# Fitting a minibinder to a HicB antitoxin

How can a small helical protein grip a surface that mixes oily side chains with charges of both signs? It has to cover the nonpolar groups while giving any buried polar group a partner. The surface here belongs to a type II toxin-antitoxin system HicB family antitoxin from an Omnitrophica bacterium, possibly just one domain of it.

Target sequence: MIQYRVEVPVSIFKEGDRFVAHCPVLDLSTSGRTFEQVRGRFQEALHMFIEDLAEQGTLDEVLQSYGWHKVSKPRPHWAPPKLVSSSAQEASIPVGA

Starting binder, 63 residues long: MEKELKRLEIDLKIQRRLIAYYKKRKKEDPNNPNYDKDDYNILIEYEKYLESKVKIAIKEIKQ

Predicted complex (target, then binder):
Amino acid sequence: MIQYRVEVPVSIFKEGDRFVAHCPVLDLSTSGRTFEQVRGRFQEALHMFIEDLAEQGTLDEVLQSYGWHKVSKPRPHWAPPKLVSSSAQEASIPVGA
Amino acid sequence: MEKELKRLEIDLKIQRRLIAYYKKRKKEDPNNPNYDKDDYNILIEYEKYLESKVKIAIKEIKQ
């Protein structure tokens, strides 16, 4: 089987004493104790996710449901939604009574 | 709902594979500081969380 490389957006947050990586175009998350661990672990999780969906025969259905689209050249493959913008927005958070 | 359960089952399978790979790598390189109890607990906590979500999703489908 021919495989085609794509890039997906990943955000990494620090939540207390752990790091959380999240990829919105797959709704895929993992955690780790350090930044380097979560980054490497996410690559493993990404590989496993795609592999498992391909084995189940559900890869096309799942990718399409997250807004991925097929491109035909140089060979048919799936392309993810592109990250257009990432920003910080102000929010007011209530404090107790 | 059935779509949510199918996704949760995929997520749980992946989490279990991550745990298995962690155990294998720790056995092969036991002095590596990256393989500590705190990191292992992070993996286990998420597995338990996913197991709970699967149980809830199954209940909701059966109702």

None of these binders has been made or tested; all structures and outcomes are computed. Each round makes substitutions in the binder and compares the result with the current lead, initially the starting design.

## Round 1

Q: Binder Ile10, in the first helix, touches target Phe49 and Leu53. In the second helix, Asp38 grazes target Arg33, Asp39 bonds with target Arg33, Gln37 and Arg41, and Ile42 rests against target Arg18 and Ser31 through Arg33. Would a variant with Ile10Leu, Asp38Asn, Asp39Glu and Ile42Leu be a stronger or weaker candidate?

A: Far weaker, the prediction suggests. No reliable placement emerges, and the loss cannot be traced to any one substitution.

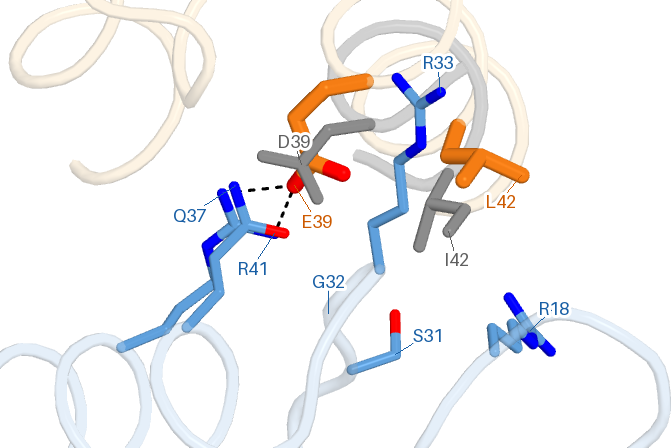
Asp39Glu and Ile42Leu near target Arg18, Arg33, Gln37 and Arg41, with old side chains gray, new ones orange and target residues blue. Dashes in these pictures mark polar contacts in a single prediction; some don't hold up in repeat predictions, and the text doesn't count them.

## Round 2

Q: Binder Asp39 forms a salt bridge with target Arg41 and hydrogen bonds to target Gln37 and the Arg33 backbone. How would Asp39Asn change engagement?

A: It greatly weakens predicted engagement, leaving the binding position uncertain. Asparagine is similar in size but neutral, so charge probably matters among these arginines.

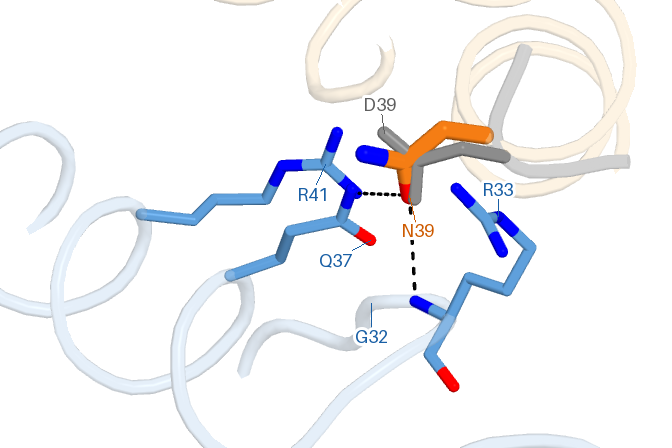
Asp39Asn beside target Arg33, Gln37 and Arg41.

## Round 3

Q: Glu47, in the binder's second helix, has no lasting target contact. Is Glu47His a good or bad idea for binding?

A: A bad idea here: predicted binding drops sharply. The variant has no dependable docking position, and the contacts do not explain why.

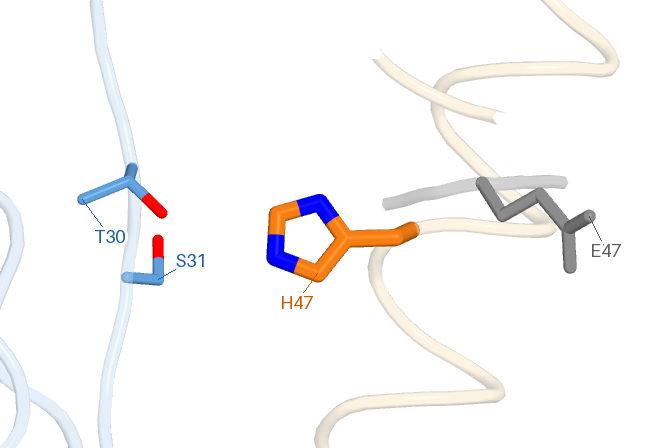
Glu47His near target Thr30 and Ser31, overlaid on the earlier design's pose.

## Round 4

Q: Asp11, in the binder's first helix, also lacks a consistent partner on the target. Is binding impaired by Asp11His?

A: Yes, predicted binding is impaired. The placement becomes uncertain, with no lost Asp11 contact to account for it.

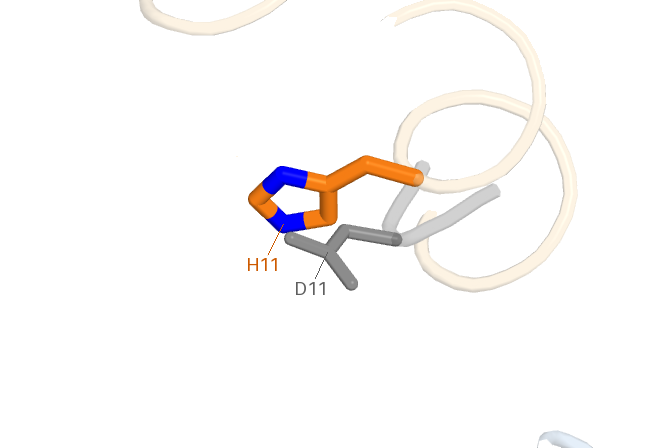
Asp11His overlaid on the earlier design's pose, with no target residue near enough to draw.

## Round 5

Q: Lys3, near the start of the binder's first helix, brushes target Ser65. Would Lys3Glu make a stronger or weaker candidate?

A: Neither; it seems equivalent in the prediction, and the starting design remains the current lead. Glu3 makes no persistent contact, so this position probably lies too far out for its charge to matter much.

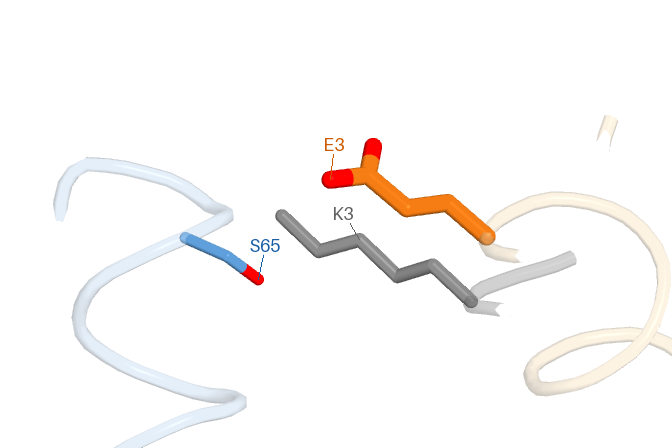
Lys3Glu beside target Ser65.

## Round 6

Q: Further along that helix, binder Lys13 forms a salt bridge with target Asp52. How would Lys13Arg together with Lys3Glu change engagement?

A: The pair strengthens predicted engagement, and both substitutions enter the current lead. Arg13 keeps the bridge and also touches target Gln56, while binder Arg7 trades backbone hydrogen bonds for a salt bridge with target Asp27. Since Lys3Glu alone changes little, arginine's longer reach and broad charged tip are the likely benefit.

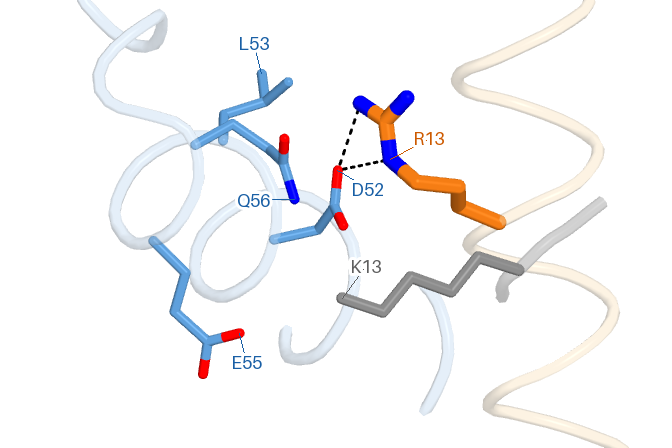
Lys13Arg near target Asp52, Leu53, Glu55 and Gln56.

## Round 7

Q: Tyr46, in the binder's second helix, makes no regular target contact. Does Tyr46Phe help or hurt binding?

A: Neither, really. Predicted binding holds steady, and the substitution is not kept. Phe46 just grazes target Ser29, and the missing hydroxyl apparently contributes little in this pose.

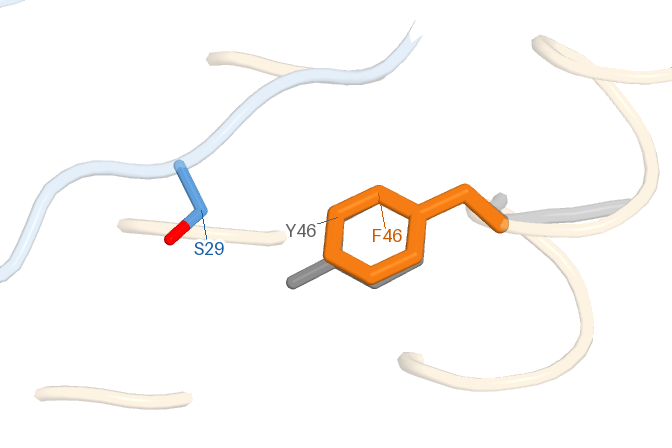
Tyr46Phe beside target Ser29.

## Round 8

Q: Binder Arg7, in the first helix, pairs with target Asp27 and leans on target Tyr66. Binder Ile42 lies against target Arg18 and Ser31 through Arg33. Is binding impaired by Arg7Tyr with Ile42Val?

A: Yes, severely in the prediction, which finds no trustworthy arrangement. Tyrosine cannot form the salt bridge and valine offers less surface, so either could be responsible.

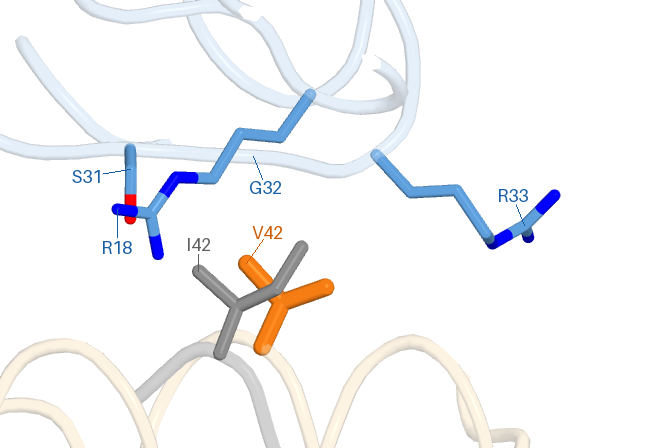
Ile42Val near target Arg18, Ser31, Gly32 and Arg33.

## Round 9

Q: Along the binder's first helix, Glu3 brushes target Ser65, Arg7 meets target Asp27 and Tyr66, and Asp11 skims target Asp27. Binder Arg17 touches target Met48 and forms salt bridges with target Glu51, Asp52 and Glu55. Would Glu3Leu, Arg7His, Asp11Leu and Arg17Trp make a stronger or weaker candidate?

A: Much weaker, by the prediction, with no clear binding mode. Removing arginines that face acidic residues is a plausible cause, though the substitutions are not separated.

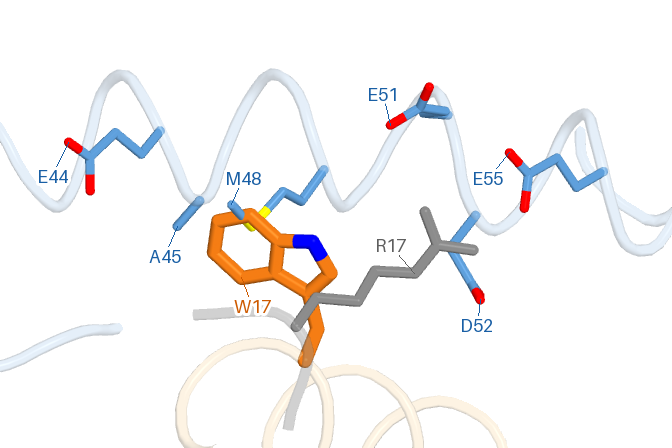
Arg17Trp near target Met48, Glu51, Asp52 and Glu55, overlaid on the earlier design's pose.

## Round 10

Q: Binder Lys6 and Asp11, in the first helix, lightly touch target Glu61 and Asp27, respectively. Binder Tyr46 and Glu47 have no stable target contacts. How would Lys6Leu, Asp11His, Tyr46Phe and Glu47His together change engagement?

A: They strengthen predicted engagement, and all four join the current lead. The binder shifts position. Its Leu6 rests on target Glu61 and Val62. Its His11 lies against target Asp27 and Phe49, and hydrogen bonds to target Tyr66 and the Leu26 backbone. In the second helix, Phe46 covers target Val20 and Ser29 through Ser31, while His47 hydrogen bonds to target Thr30.

Each histidine alone weakens the starting design in the predictions, Tyr46Phe alone makes little difference, and Lys6Leu is never tried alone. The substitutions may therefore cooperate, with the shifted pose bringing partners within reach of the rings. None can take sole credit.

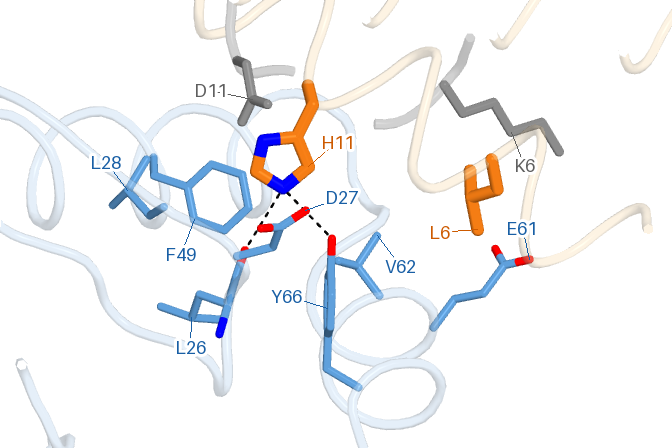
Asp11His and Lys6Leu near target Leu26, Asp27, Phe49, Glu61, Val62 and Tyr66.

## Round 11

Q: Binder Asp39 now forms salt bridges with target Arg18 and Arg41 and a hydrogen bond with target Gln37. Is Asp39Trp a good or bad idea?

A: A bad idea, as predicted affinity falls steeply. Trp39 spreads over target Gly32 through Thr34 and still bonds to Gln37, but the salt bridges vanish. Added surface apparently cannot replace the charge pairing.

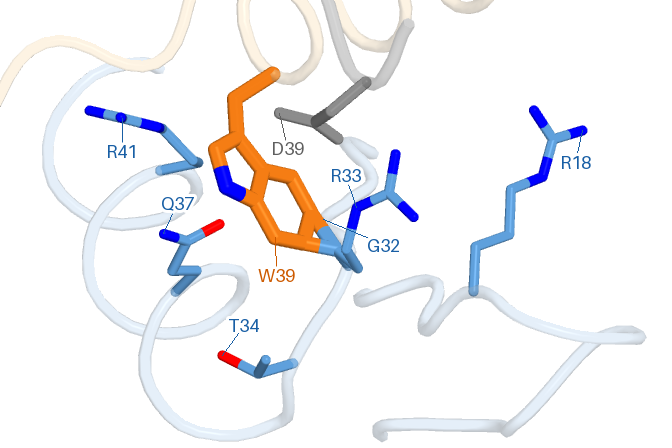
Asp39Trp among target Arg18, Arg33, Thr34, Gln37 and Arg41.

## Round 12

Q: With binder Asp39 held by those same target arginines and Gln37, is binding impaired by Asp39Glu?

A: Yes, predicted binding is heavily impaired. Glu39 keeps the salt bridges but loses the hydrogen bond to target Gln37. Elsewhere, binder Leu6 leaves target Val62, and binder Tyr22 switches from target Thr30 to Glu44. The extra methylene may push the binder out of alignment, suggesting that length matters as well as charge.

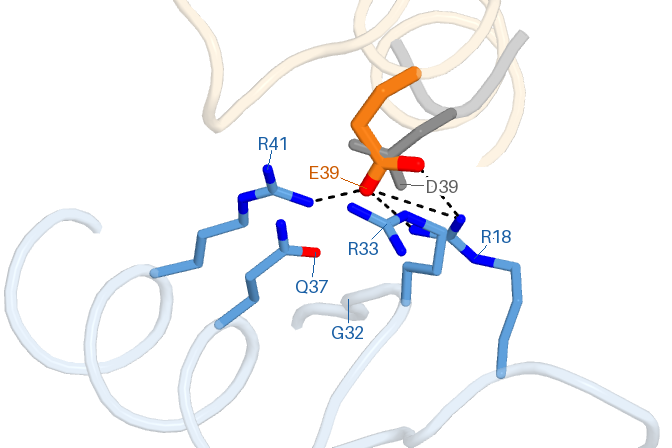
Asp39Glu near target Arg18, Gln37 and Arg41.

## Round 13

Q: Binder Arg7 now touches target Ser65 and Tyr66 and hydrogen bonds to the Ser65 backbone. Binder Asp39 still links target Arg18, Gln37 and Arg41. Would Arg7Tyr with Asp39His make a stronger or weaker candidate?

A: Far weaker, it seems, and the predicted placement is unreliable. Losing the aspartate could be enough, so the effect of Tyr7 remains unknown.

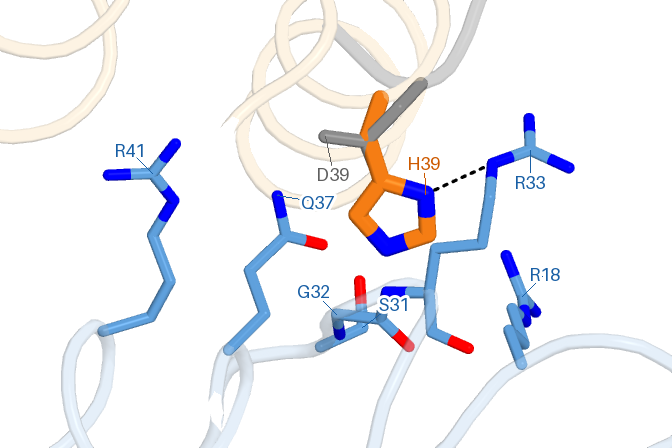
Asp39His near target Arg18, Arg33, Gln37 and Arg41.

## Round 14

Q: Leu43, in the binder's second helix, nestles against target Ser31 and Arg41. How would Leu43Met change engagement?

A: It sharply weakens predicted engagement. Met43 keeps target Arg41 but loses Ser31. Binder Tyr21 also parts from target Glu44, and binder Leu6 from target Val62. Branched leucine may brace this spot better than flexible methionine does.

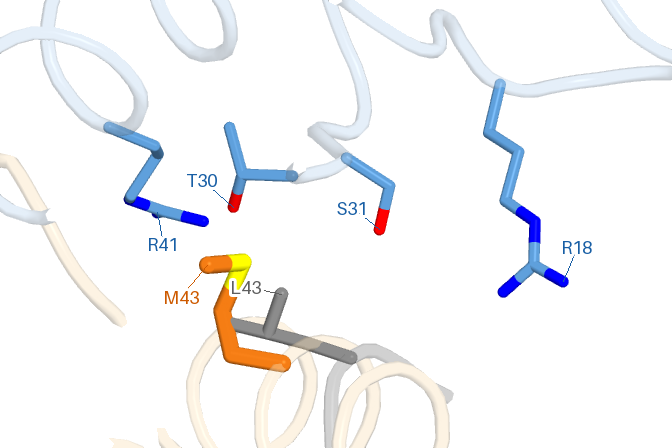
Leu43Met near target Arg18, Thr30, Ser31 and Arg41.

## Round 15

Q: Binder Ile10 sits against a nonpolar patch of target Phe49, Leu53 and Val62. Does Ile10Ala help or hurt binding?

A: It helps: predicted affinity rises, and Ala10 enters the current lead. Alanine touches only target Phe49, while binder Leu6 gains contact with target Thr58. Lost contacts do not explain a gain, but the smaller side chain may relieve crowding, and alanine also favors helices.

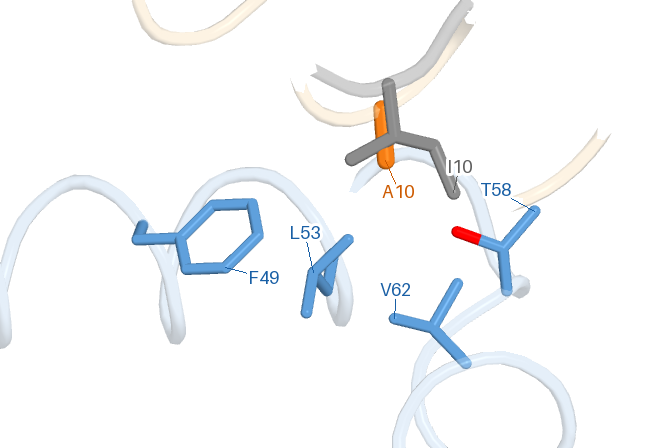
Ile10Ala near target Phe49, Leu53, Thr58 and Val62.

## Round 16

Q: In the binder's first helix, Tyr21 hydrogen bonds to target Glu44 and touches target Met48, while Tyr22 hydrogen bonds to target Thr30. Binder Asp39 links target Arg18, Gln37 and Arg41, and binder Ile42 touches target Arg18. Is binding impaired by Tyr21Phe, Tyr22Gly, Asp39Arg and Ile42Glu together?

A: Yes, greatly, according to the prediction. The tyrosine hydrogen bonds disappear, and Arg39 brings positive charge to a positive patch. Glu42 pairs with target Arg41 and bonds to target Ser31, apparently without compensating. Several of these changes could contribute to the loss.

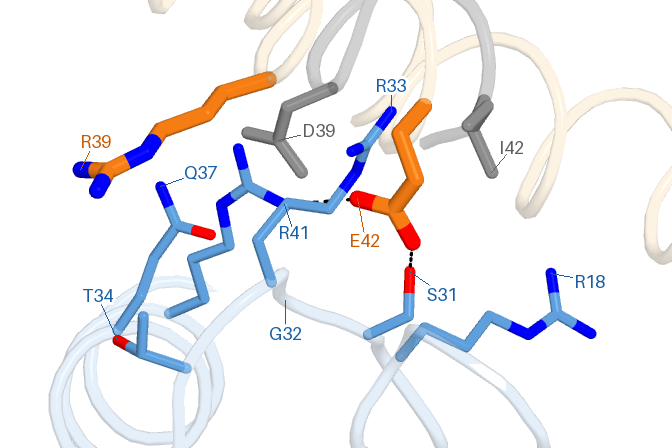
Asp39Arg and Ile42Glu near target Arg18, Ser31, Arg33, Gln37 and Arg41.

## What this target wants from a binder

The best design is the one from round 15, carrying Lys3Glu, Lys6Leu, Ile10Ala, Asp11His, Lys13Arg, Tyr46Phe and Glu47His. Its interface is modelled with confidence, and it is predicted to bind far better than the start.

Final sequence: MEEELLRLEAHLRIQRRLIAYYKKRKKEDPNNPNYDKDDYNILIEFHKYLESKVKIAIKEIKQ

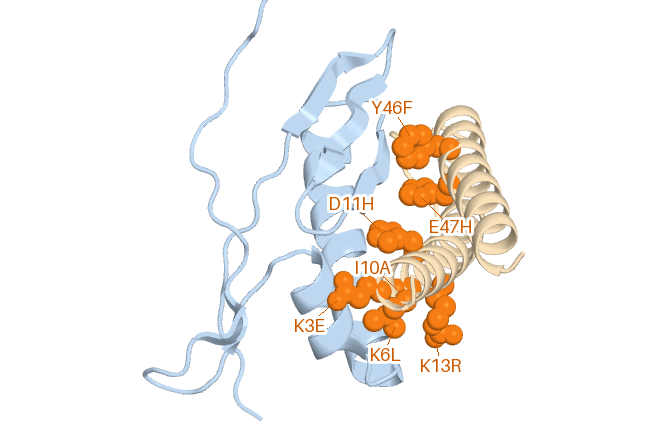
The final complex, with the target pale blue, the binder pale orange and side chains that differ from the start as orange spheres.

The predictions most firmly favor a short, negative side chain at binder position 39, facing target Arg18, Gln37 and Arg41. Asparagine, glutamate and tryptophan each fare far worse than aspartate. Nearby, leucine is preferred to methionine at binder position 43.

Along the first helix, they favor binder Arg13 against target Asp52 and a small residue at position 10 beside target Phe49. Binder Ile14 and Leu18 cover the nonpolar area around target Met48, while binder Arg7, Arg17 and Tyr21 meet target Tyr66, Asp52 and Glu44, respectively. None of these five is changed alone, so their individual importance is less certain.

Binder Leu6, His11, Phe46 and His47 are favored as a set: nonpolar side chains for target Val62 and Val20, and hydrogen-bonding rings for target Tyr66 and Thr30. The predictions argue against adding either histidine alone, changing the length or charge of binder Asp39, or assuming that more contact means tighter binding.